Editing an antibody against a cupin domain protein

The target is an (S)-ureidoglycine aminohydrolase cupin domain-containing protein from Pseudomonadota.

Target sequence: MTIQKFADVTTAELPSLDLPGIDALMKDFATQGTSGAPITFGMFRMSSGEPLAYDYEFDEYKLVLEGEIDVKDESGTTTTFTTGDVIQFAKGDKVVFSSASTGLAFYVAQR

Starting antibody Fv, with heavy (H:) and light (L:) chains each numbered sequentially: VH: QVQLVQSGAEVKKPGASVKVSCETSGYDDLYLVFSWVRQAPGHGLEWMGWIGTYSGRTNYAQKLQGRVTMTTDTSTSTAYMELRSLRSDDTAVYYCARLSNSKFSLAYWGQGTLVTVSS VL: DIQMTQSPSSVSASVGDRVTITCRASQGNIKELAWFQHKPGKAPKLLIYAASNLQSGVPSRFSGSGSGTDFTLTISSLQPEDFATYYCQQLSSSLFTFGQGTRLEIK

Computed backbone of the complex, before any changes:
Amino acid sequence: MTIQKFADVTTAELPSLDLPGIDALMKDFATQGTSGAPITFGMFRMSSGEPLAYDYEFDEYKLVLEGEIDVKDESGTTTTFTTGDVIQFAKGDKVVFSSASTGLAFYVAQR
Amino acid sequence: QVQLVQSGAEVKKPGASVKVSCETSGYDDLYLVFSWVRQAPGHGLEWMGWIGTYSGRTNYAQKLQGRVTMTTDTSTSTAYMELRSLRSDDTAVYYCARLSNSKFSLAYWGQGTLVTVSS
Amino acid sequence: DIQMTQSPSSVSASVGDRVTITCRASQGNIKELAWFQHKPGKAPKLLIYAASNLQSGVPSRFSGSGSGTDFTLTISSLQPEDFATYYCQQLSSSLFTFGQGTRLEIK
């Protein structure tokens, strides 16, 4: 039971989601908790290309560490998040991720 | 509920072209990737290519490179597949299909369009 | 290019039987492996995604397993409506590839 270090997460190579035309990279680094309320952290990079549509089945926060990530909600409103911004997602949210260039985010999700 | 409705059956002569449409409803977002798949009589499913609706990027099966063009029209929420220089072995049912959100699988399919190429 | 080979090409079975269909990739690192059911005159129907996850609305008698290059679809107790052709399909490097299909017929 203890403190554990995950070194160099912000510079780690991230695997591609490997989806047609979508330039998105993501890796879950660790999951804590065994039932009821697991918590997972990871890294996500969204770059220019086809946008990534996503239906949230869990709550999540993303912190943008560099660049920009655009998020379009069900109302059709697109909000741009840049370094230092936090994005809140709730279970049931339907969103579209995009970027005019590239954006990197750390995330923590209840899953 | 997402629905994909394709244009009706077509009969063509060798050397002609065909353009099949696939109209989507249940969303009006242009940020989706459409895939086209065909099945010739007595054969299995064959992937033809995909098109990204936002960027217009395409990726075609190598066998069809040079003969196929995929496009979209955002104002009508419609994807198109055009196959040129038709041959008798292009006789098939042509399907459009779309990736589902978050599961990244071809969960939504059109009803299919029979294209018959005969002399 | 990745090629997907299904076995068997056809199978004859009775209602209530357990049926197993396999799919082998020519190369490893398959990112997404799906199974489809296809009946004449209808669009293909997604059964299994990501090798083992049951698509919503699909009966629990269908299951998928496998990783790497070897994947399996199992129907635990065959029903009359299950007679169809089954395809595996991979998505990797922006390419979709279908197996050649397995035709499941009534005995």

All structures and binding outcomes here are computational predictions, and none has been measured.

Problem 1. The starting design is the first reference. What do H:N101T in CDR-H3 and L:S92L in CDR-L3 do together?

Solution. Predicted affinity stays about the same, so neither edit is kept. H:Asn101 hydrogen-bonds to target Asp55, whereas threonine bonds to the backbone of target Ala53 and rests against Leu19 and Leu52. Nearby CDR-H3 residues lose packing, which may offset those gains. L:Leu92, like the serine it replaces, only grazes target Asp18.

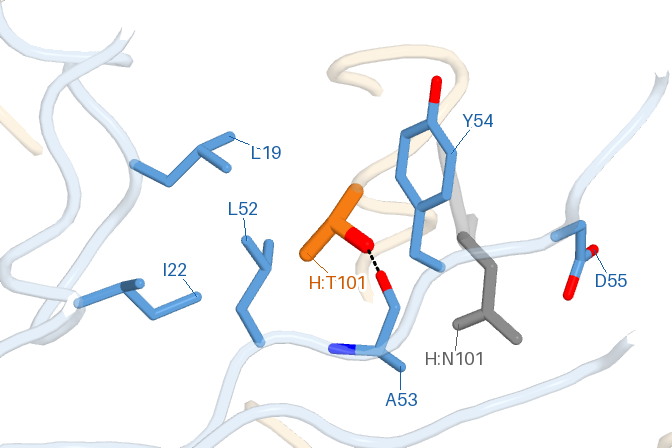
H:N101T, with the old side chain gray, the new one orange, and target residues including Ala53 and Asp55 blue. Only one of the repeated predictions is pictured each time, with dashes for its possible hydrogen bonds; only those that persist from model to model count as bonds in the text.

Problem 2. How does H:T53K in CDR-H2 fare?

Solution. Predicted binding is essentially unchanged, and the reference stands. Both residues hydrogen-bond to target Glu50 through their backbone, and lysine forms no salt bridge. Elsewhere, CDR-H2 gains contacts while CDR-H3 loses some.

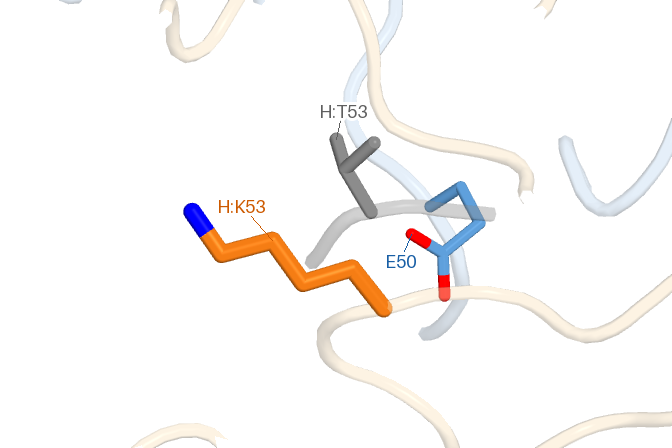
H:T53K beside target Glu50.

Problem 3. What follows from H:Y31F in CDR-H1 with L:L91P in CDR-L3?

Solution. The pair is expected to reduce affinity and is dropped. In the reference, H:Tyr31 lies against target Pro51 and L:Leu91 against target Pro20. The variant cannot be placed reliably. Losing the hydroxyl could matter, as could constraining the loop with proline.

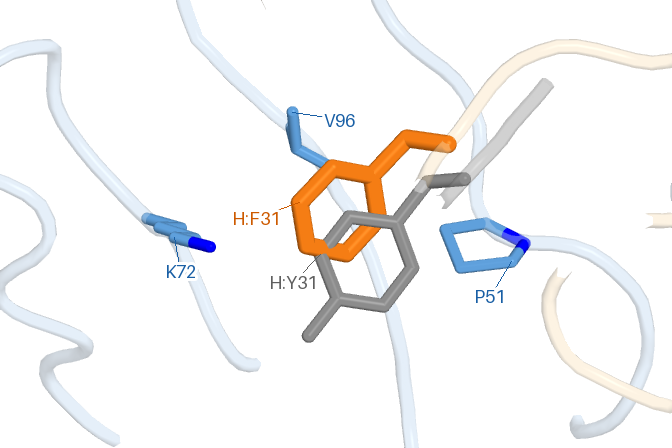
H:Y31F with target Pro51, Lys72 and Val96.

Problem 4. What does H:N101F do in CDR-H3?

Solution. Predicted affinity falls. Asparagine fits against target Ala53 and Asp55, hydrogen-bonding to the latter. A phenyl ring cannot make that bond and may be too bulky, though the variant's pose is uncertain.

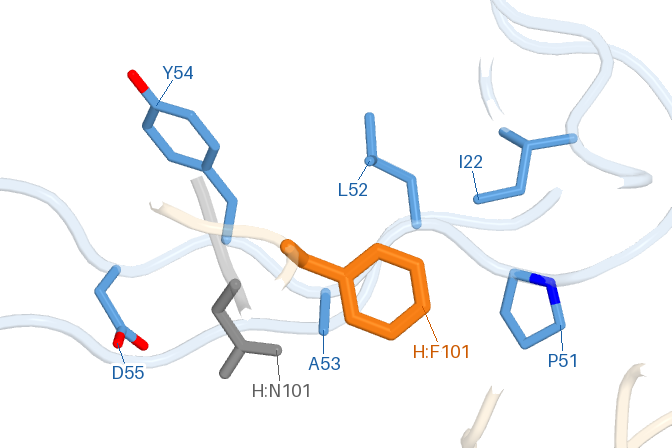
H:N101F near target Ala53, Tyr54 and Asp55.

Problem 5. What is the effect of H:S55R in CDR-H2?

Solution. Predicted affinity holds level, so serine stays. Arginine gives up serine's side-chain hydrogen bond to target Glu50 and bonds to the backbone of target Ser48 and Gly49. H:Arg57 gains a salt bridge to target Asp23, while H:Asn101 loses its bond to target Asp55. The exchanges appear to cancel.

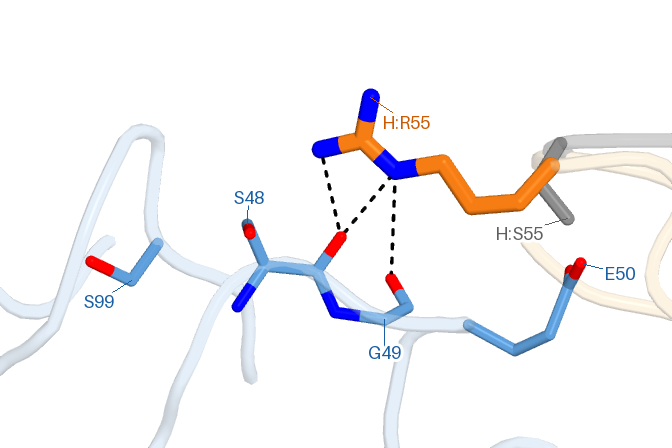
H:S55R with target Ser48, Gly49 and Glu50.

Problem 6. How do H:Y54L in CDR-H2 and H:F104M in CDR-H3 fare together?

Solution. They are predicted to diminish binding greatly. In the reference, H:Tyr54 meets target Pro51, and H:Phe104 meets target Leu19, Leu52 and Tyr54. Without these rings, no dependable pose emerges. Flat aromatic faces may suit these nonpolar patches, but the round does not separate the edits.

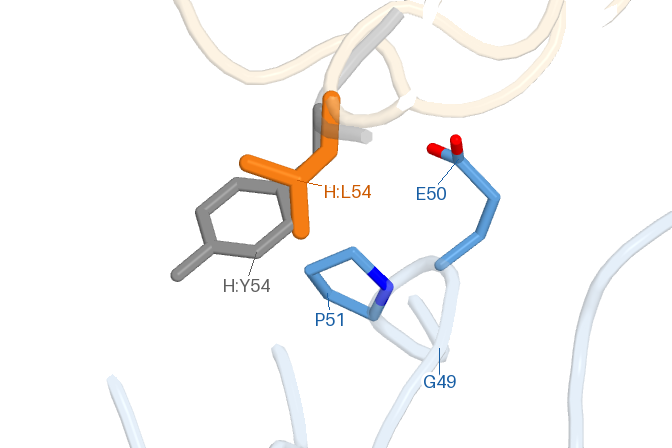
H:Y54L beside target Gly49, Glu50 and Pro51.

Problem 7. What does H:G52I do in CDR-H2?

Solution. Predicted affinity rises sharply, and this design becomes the reference. Glycine hardly reaches target Glu50, whereas isoleucine packs against both that residue and target Pro20. Filling this space with a hydrophobic side chain probably outweighs the lost backbone hydrogen bonds from H:Tyr54 and H:Ser55 to target Glu50.

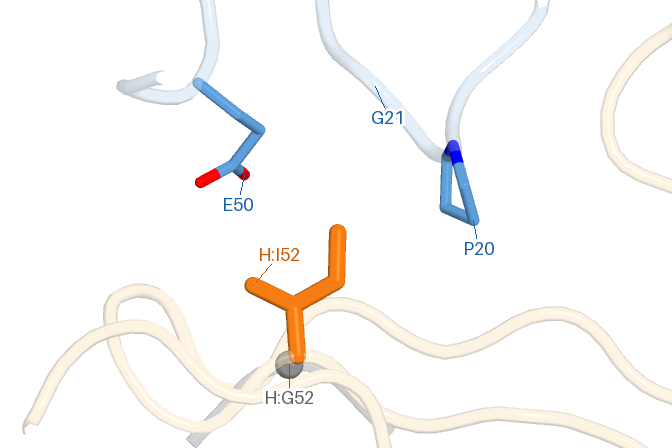
H:G52I with target Pro20, Gly21 and Glu50.

Problem 8. With H:Ile52 in place, what follows from H:Y31Q in CDR-H1?

Solution. The edit is expected to reduce affinity. Tyrosine now spans target Pro51, Ala53 and Val96, but glutamine touches only Pro51. A narrow polar side chain seems a poor cover for this nonpolar surface.

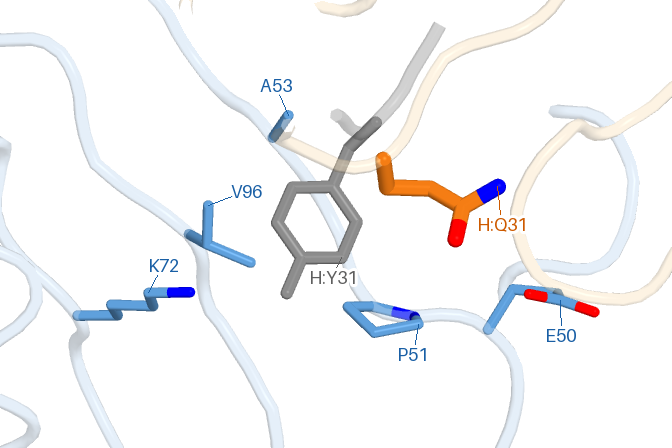
H:Y31Q near target Pro51, Ala53 and Val96.

Problem 9. How does H:N101S in CDR-H3 fare?

Solution. Predicted affinity falls. In this reference, asparagine lies along target Ala53, Tyr54 and Asp55, with a backbone-to-backbone hydrogen bond to Asp55. Serine makes only a bond to the Ala53 backbone. H:Lys103 also loses its salt bridge to target Glu57, suggesting that the shorter residue seats the loop less well.

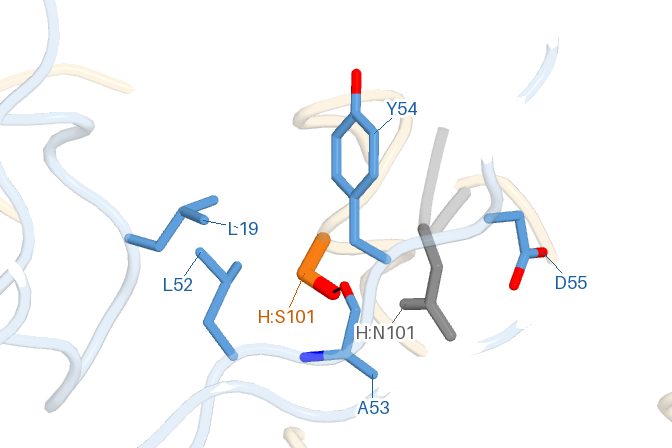
H:N101S with target Ala53, Tyr54 and Asp55.

Problem 10. What does H:N101T in CDR-H3 do as a single edit?

Solution. It is predicted to diminish binding. Threonine trades asparagine's contacts for packing against target Leu19 and a bond to the Ala53 backbone. H:Tyr31 shifts its contacts, and H:Tyr54 leaves target Pro51. The same edit accompanies a neutral result in round 1, so its cost may depend on the surrounding sequence.

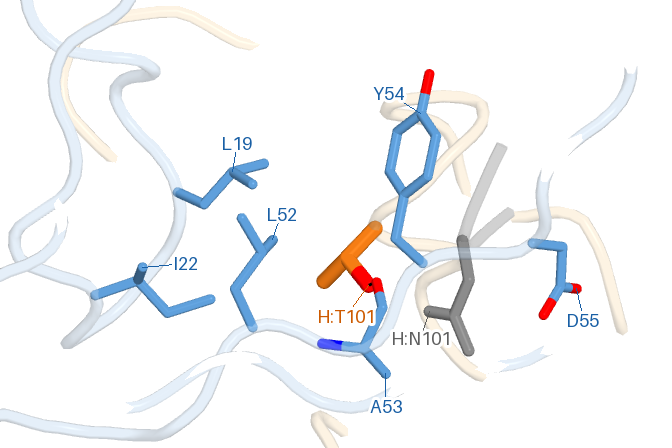
H:N101T near target Leu19, Ala53 and Asp55.

Problem 11. What comes of H:Y31R in CDR-H1 with L:S93T in CDR-L3?

Solution. Predicted affinity falls steeply, and the variant has no reliable placement. L:Ser93 only brushes target Asp18 in the reference, while H:Tyr31 covers a nonpolar patch. Putting a charge on that patch is a plausible cause, in line with round 8, but the threonine may contribute.

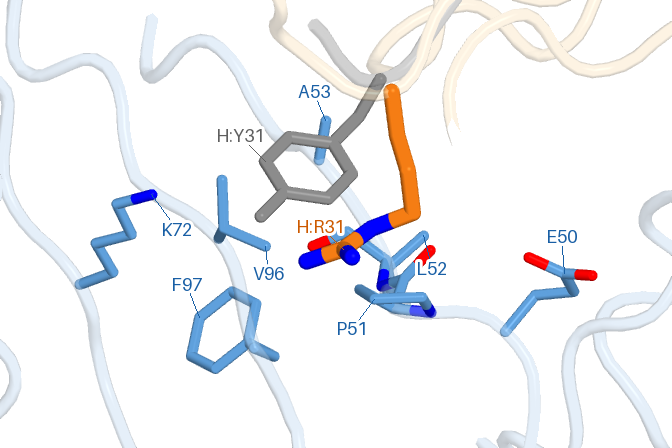
H:Y31R with target Pro51, Ala53, Lys72 and Val96.

Problem 12. What is the effect of H:S102L in CDR-H3?

Solution. It is expected to reduce affinity greatly. Serine nestles against target Asp55 and Glu57 and hydrogen-bonds to Glu57. Leucine would bring nonpolar bulk to this acidic spot without a hydroxyl, although its actual contacts are unresolved.

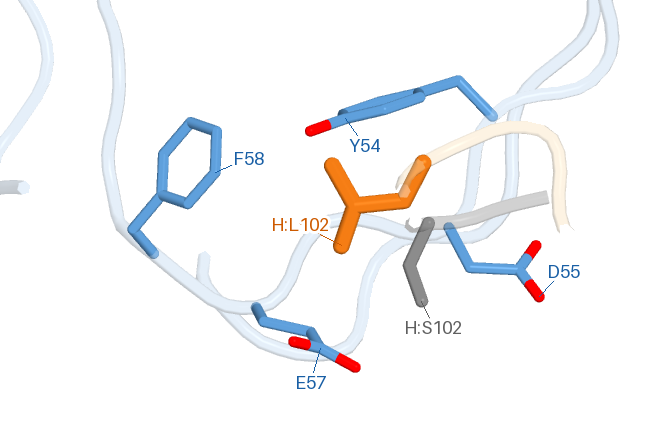
H:S102L near target Tyr54, Asp55 and Glu57.

Problem 13. How does H:S102T fare at the same position?

Solution. Predicted affinity again falls sharply, with no trustworthy pose. Threonine retains a hydroxyl that could bond to target Glu57, so polarity alone seems insufficient. Both replacements are larger than serine, which suggests limited room or a sensitive loop shape.

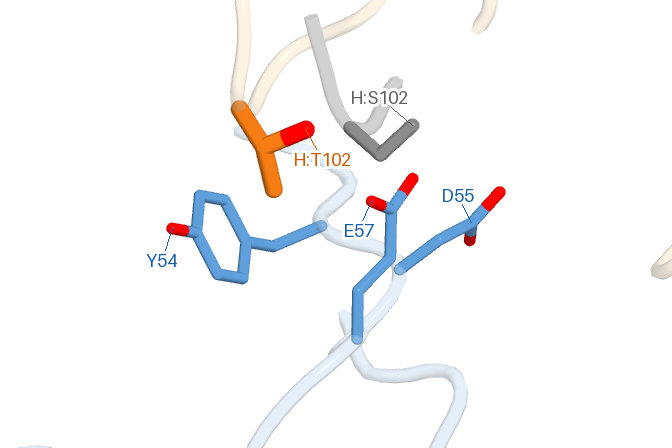
H:S102T with target Tyr54, Asp55 and Glu57.

Problem 14. What does H:L99A do in CDR-H3?

Solution. It is predicted to diminish binding severely and leaves the pose uncertain. Leucine only skims target Leu19 and Pro20 in the reference, so direct contacts do not explain the size of the loss. It may support the loop from within.

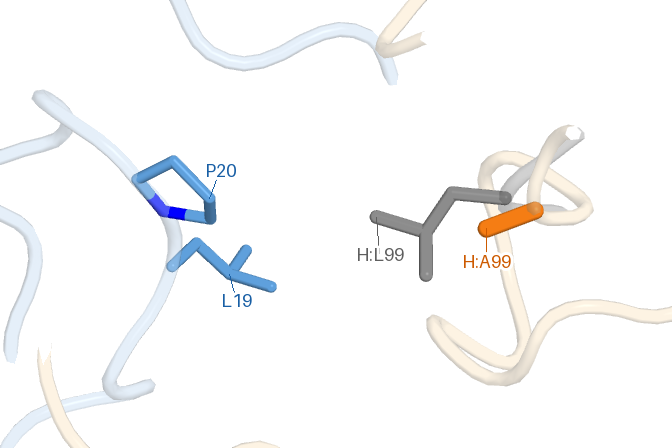
H:L99A beside target Leu19 and Pro20.

Problem 15. What follows from L:I30D in CDR-L1?

Solution. The edit is expected to enhance affinity and joins the reference. Neither residue contacts the target consistently, so the effect is probably indirect. L:Ser94 gains a backbone-to-backbone hydrogen bond with target Asp18, and L:Glu32 settles against that aspartate despite their shared negative charge.

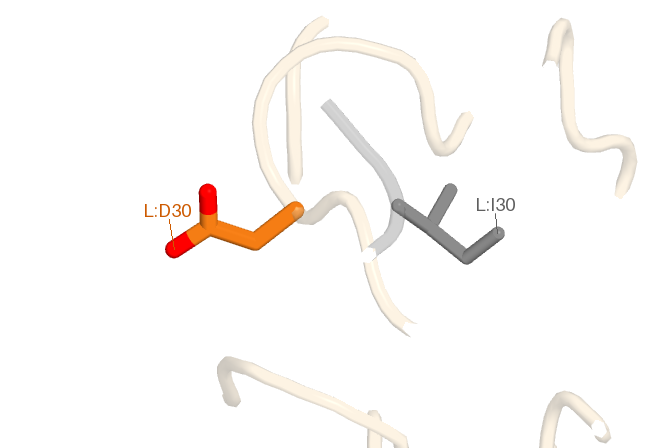
L:I30D, with no target residue close enough to be drawn.

Problem 16. What do H:S100D in CDR-H3 and L:S93N in CDR-L3 do together?

Solution. They are predicted to boost binding, and both are kept. H:Ser100 has no stable target contact, and its replacement sits near the like-charged target Asp55. L:Asn93, like serine, scarcely meets target Asp18. These contacts do not explain the gain, and neither edit can be credited alone.

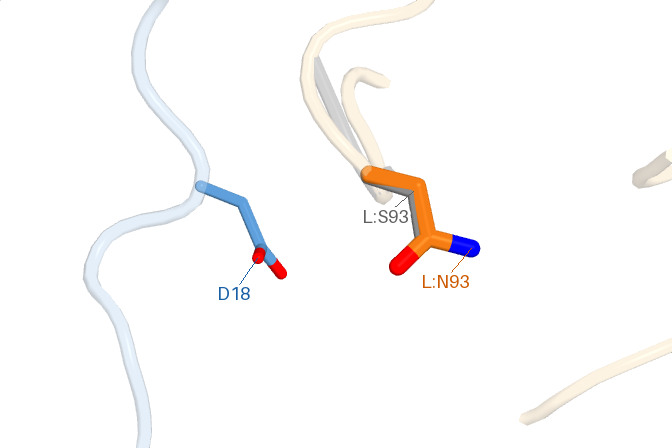
L:S93N beside target Asp18.

The best design carries H:G52I, H:S100D, L:I30D and L:S93N. Its interface is modelled with confidence, and its predicted affinity is far above that of the starting design.

Final sequence: VH: QVQLVQSGAEVKKPGASVKVSCETSGYDDLYLVFSWVRQAPGHGLEWMGWIITYSGRTNYAQKLQGRVTMTTDTSTSTAYMELRSLRSDDTAVYYCARLDNSKFSLAYWGQGTLVTVSS VL: DIQMTQSPSSVSASVGDRVTITCRASQGNDKELAWFQHKPGKAPKLLIYAASNLQSGVPSRFSGSGSGTDFTLTISSLQPEDFATYYCQQLSNSLFTFGQGTRLEIK

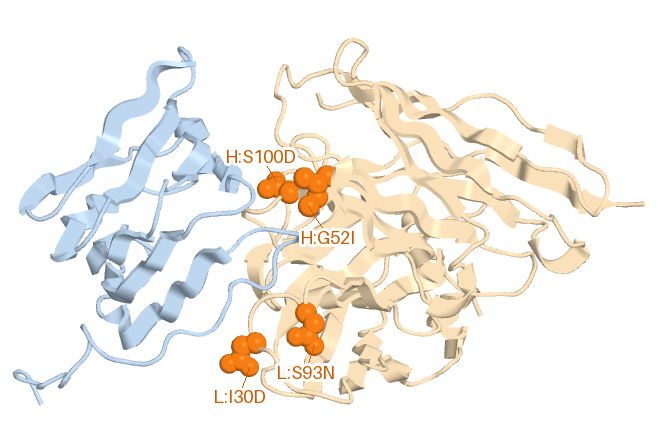
The final complex, with the target pale blue, the binder pale orange, and side chains that differ from the start as orange spheres.

The predictions favor a binder that covers the target's two interface prolines with nonpolar side chains. H:Val33, H:Trp50, H:Ile52 and H:Leu99 gather around target Pro20, with isoleucine providing the largest predicted gain. The rings of H:Tyr31 and H:Tyr54 cover target Pro51, and H:Phe104 lies on target Leu17 and Leu19.

Around this core, the models favor compact polar residues at H:Asn101 and H:Ser102, along the target strand from Leu52 to Tyr54, though their exact partners vary between designs. H:Lys103 pairs with target Glu57, H:Ser55 bonds to target Glu50, and L:Ser94 bonds to the backbone of target Asp18 and Leu19. L:Asp30 and the combination of H:Asp100 with L:Asn93 are also favored, for less clear reasons.

The predictions argue against replacing H:Tyr31 with a flexible polar residue, exchanging H:Asn101, enlarging H:Ser102, trimming H:Leu99, or removing the rings of H:Tyr54 and H:Phe104 together. Long basic side chains in place of H:Thr53 or H:Ser55 bring no predicted benefit.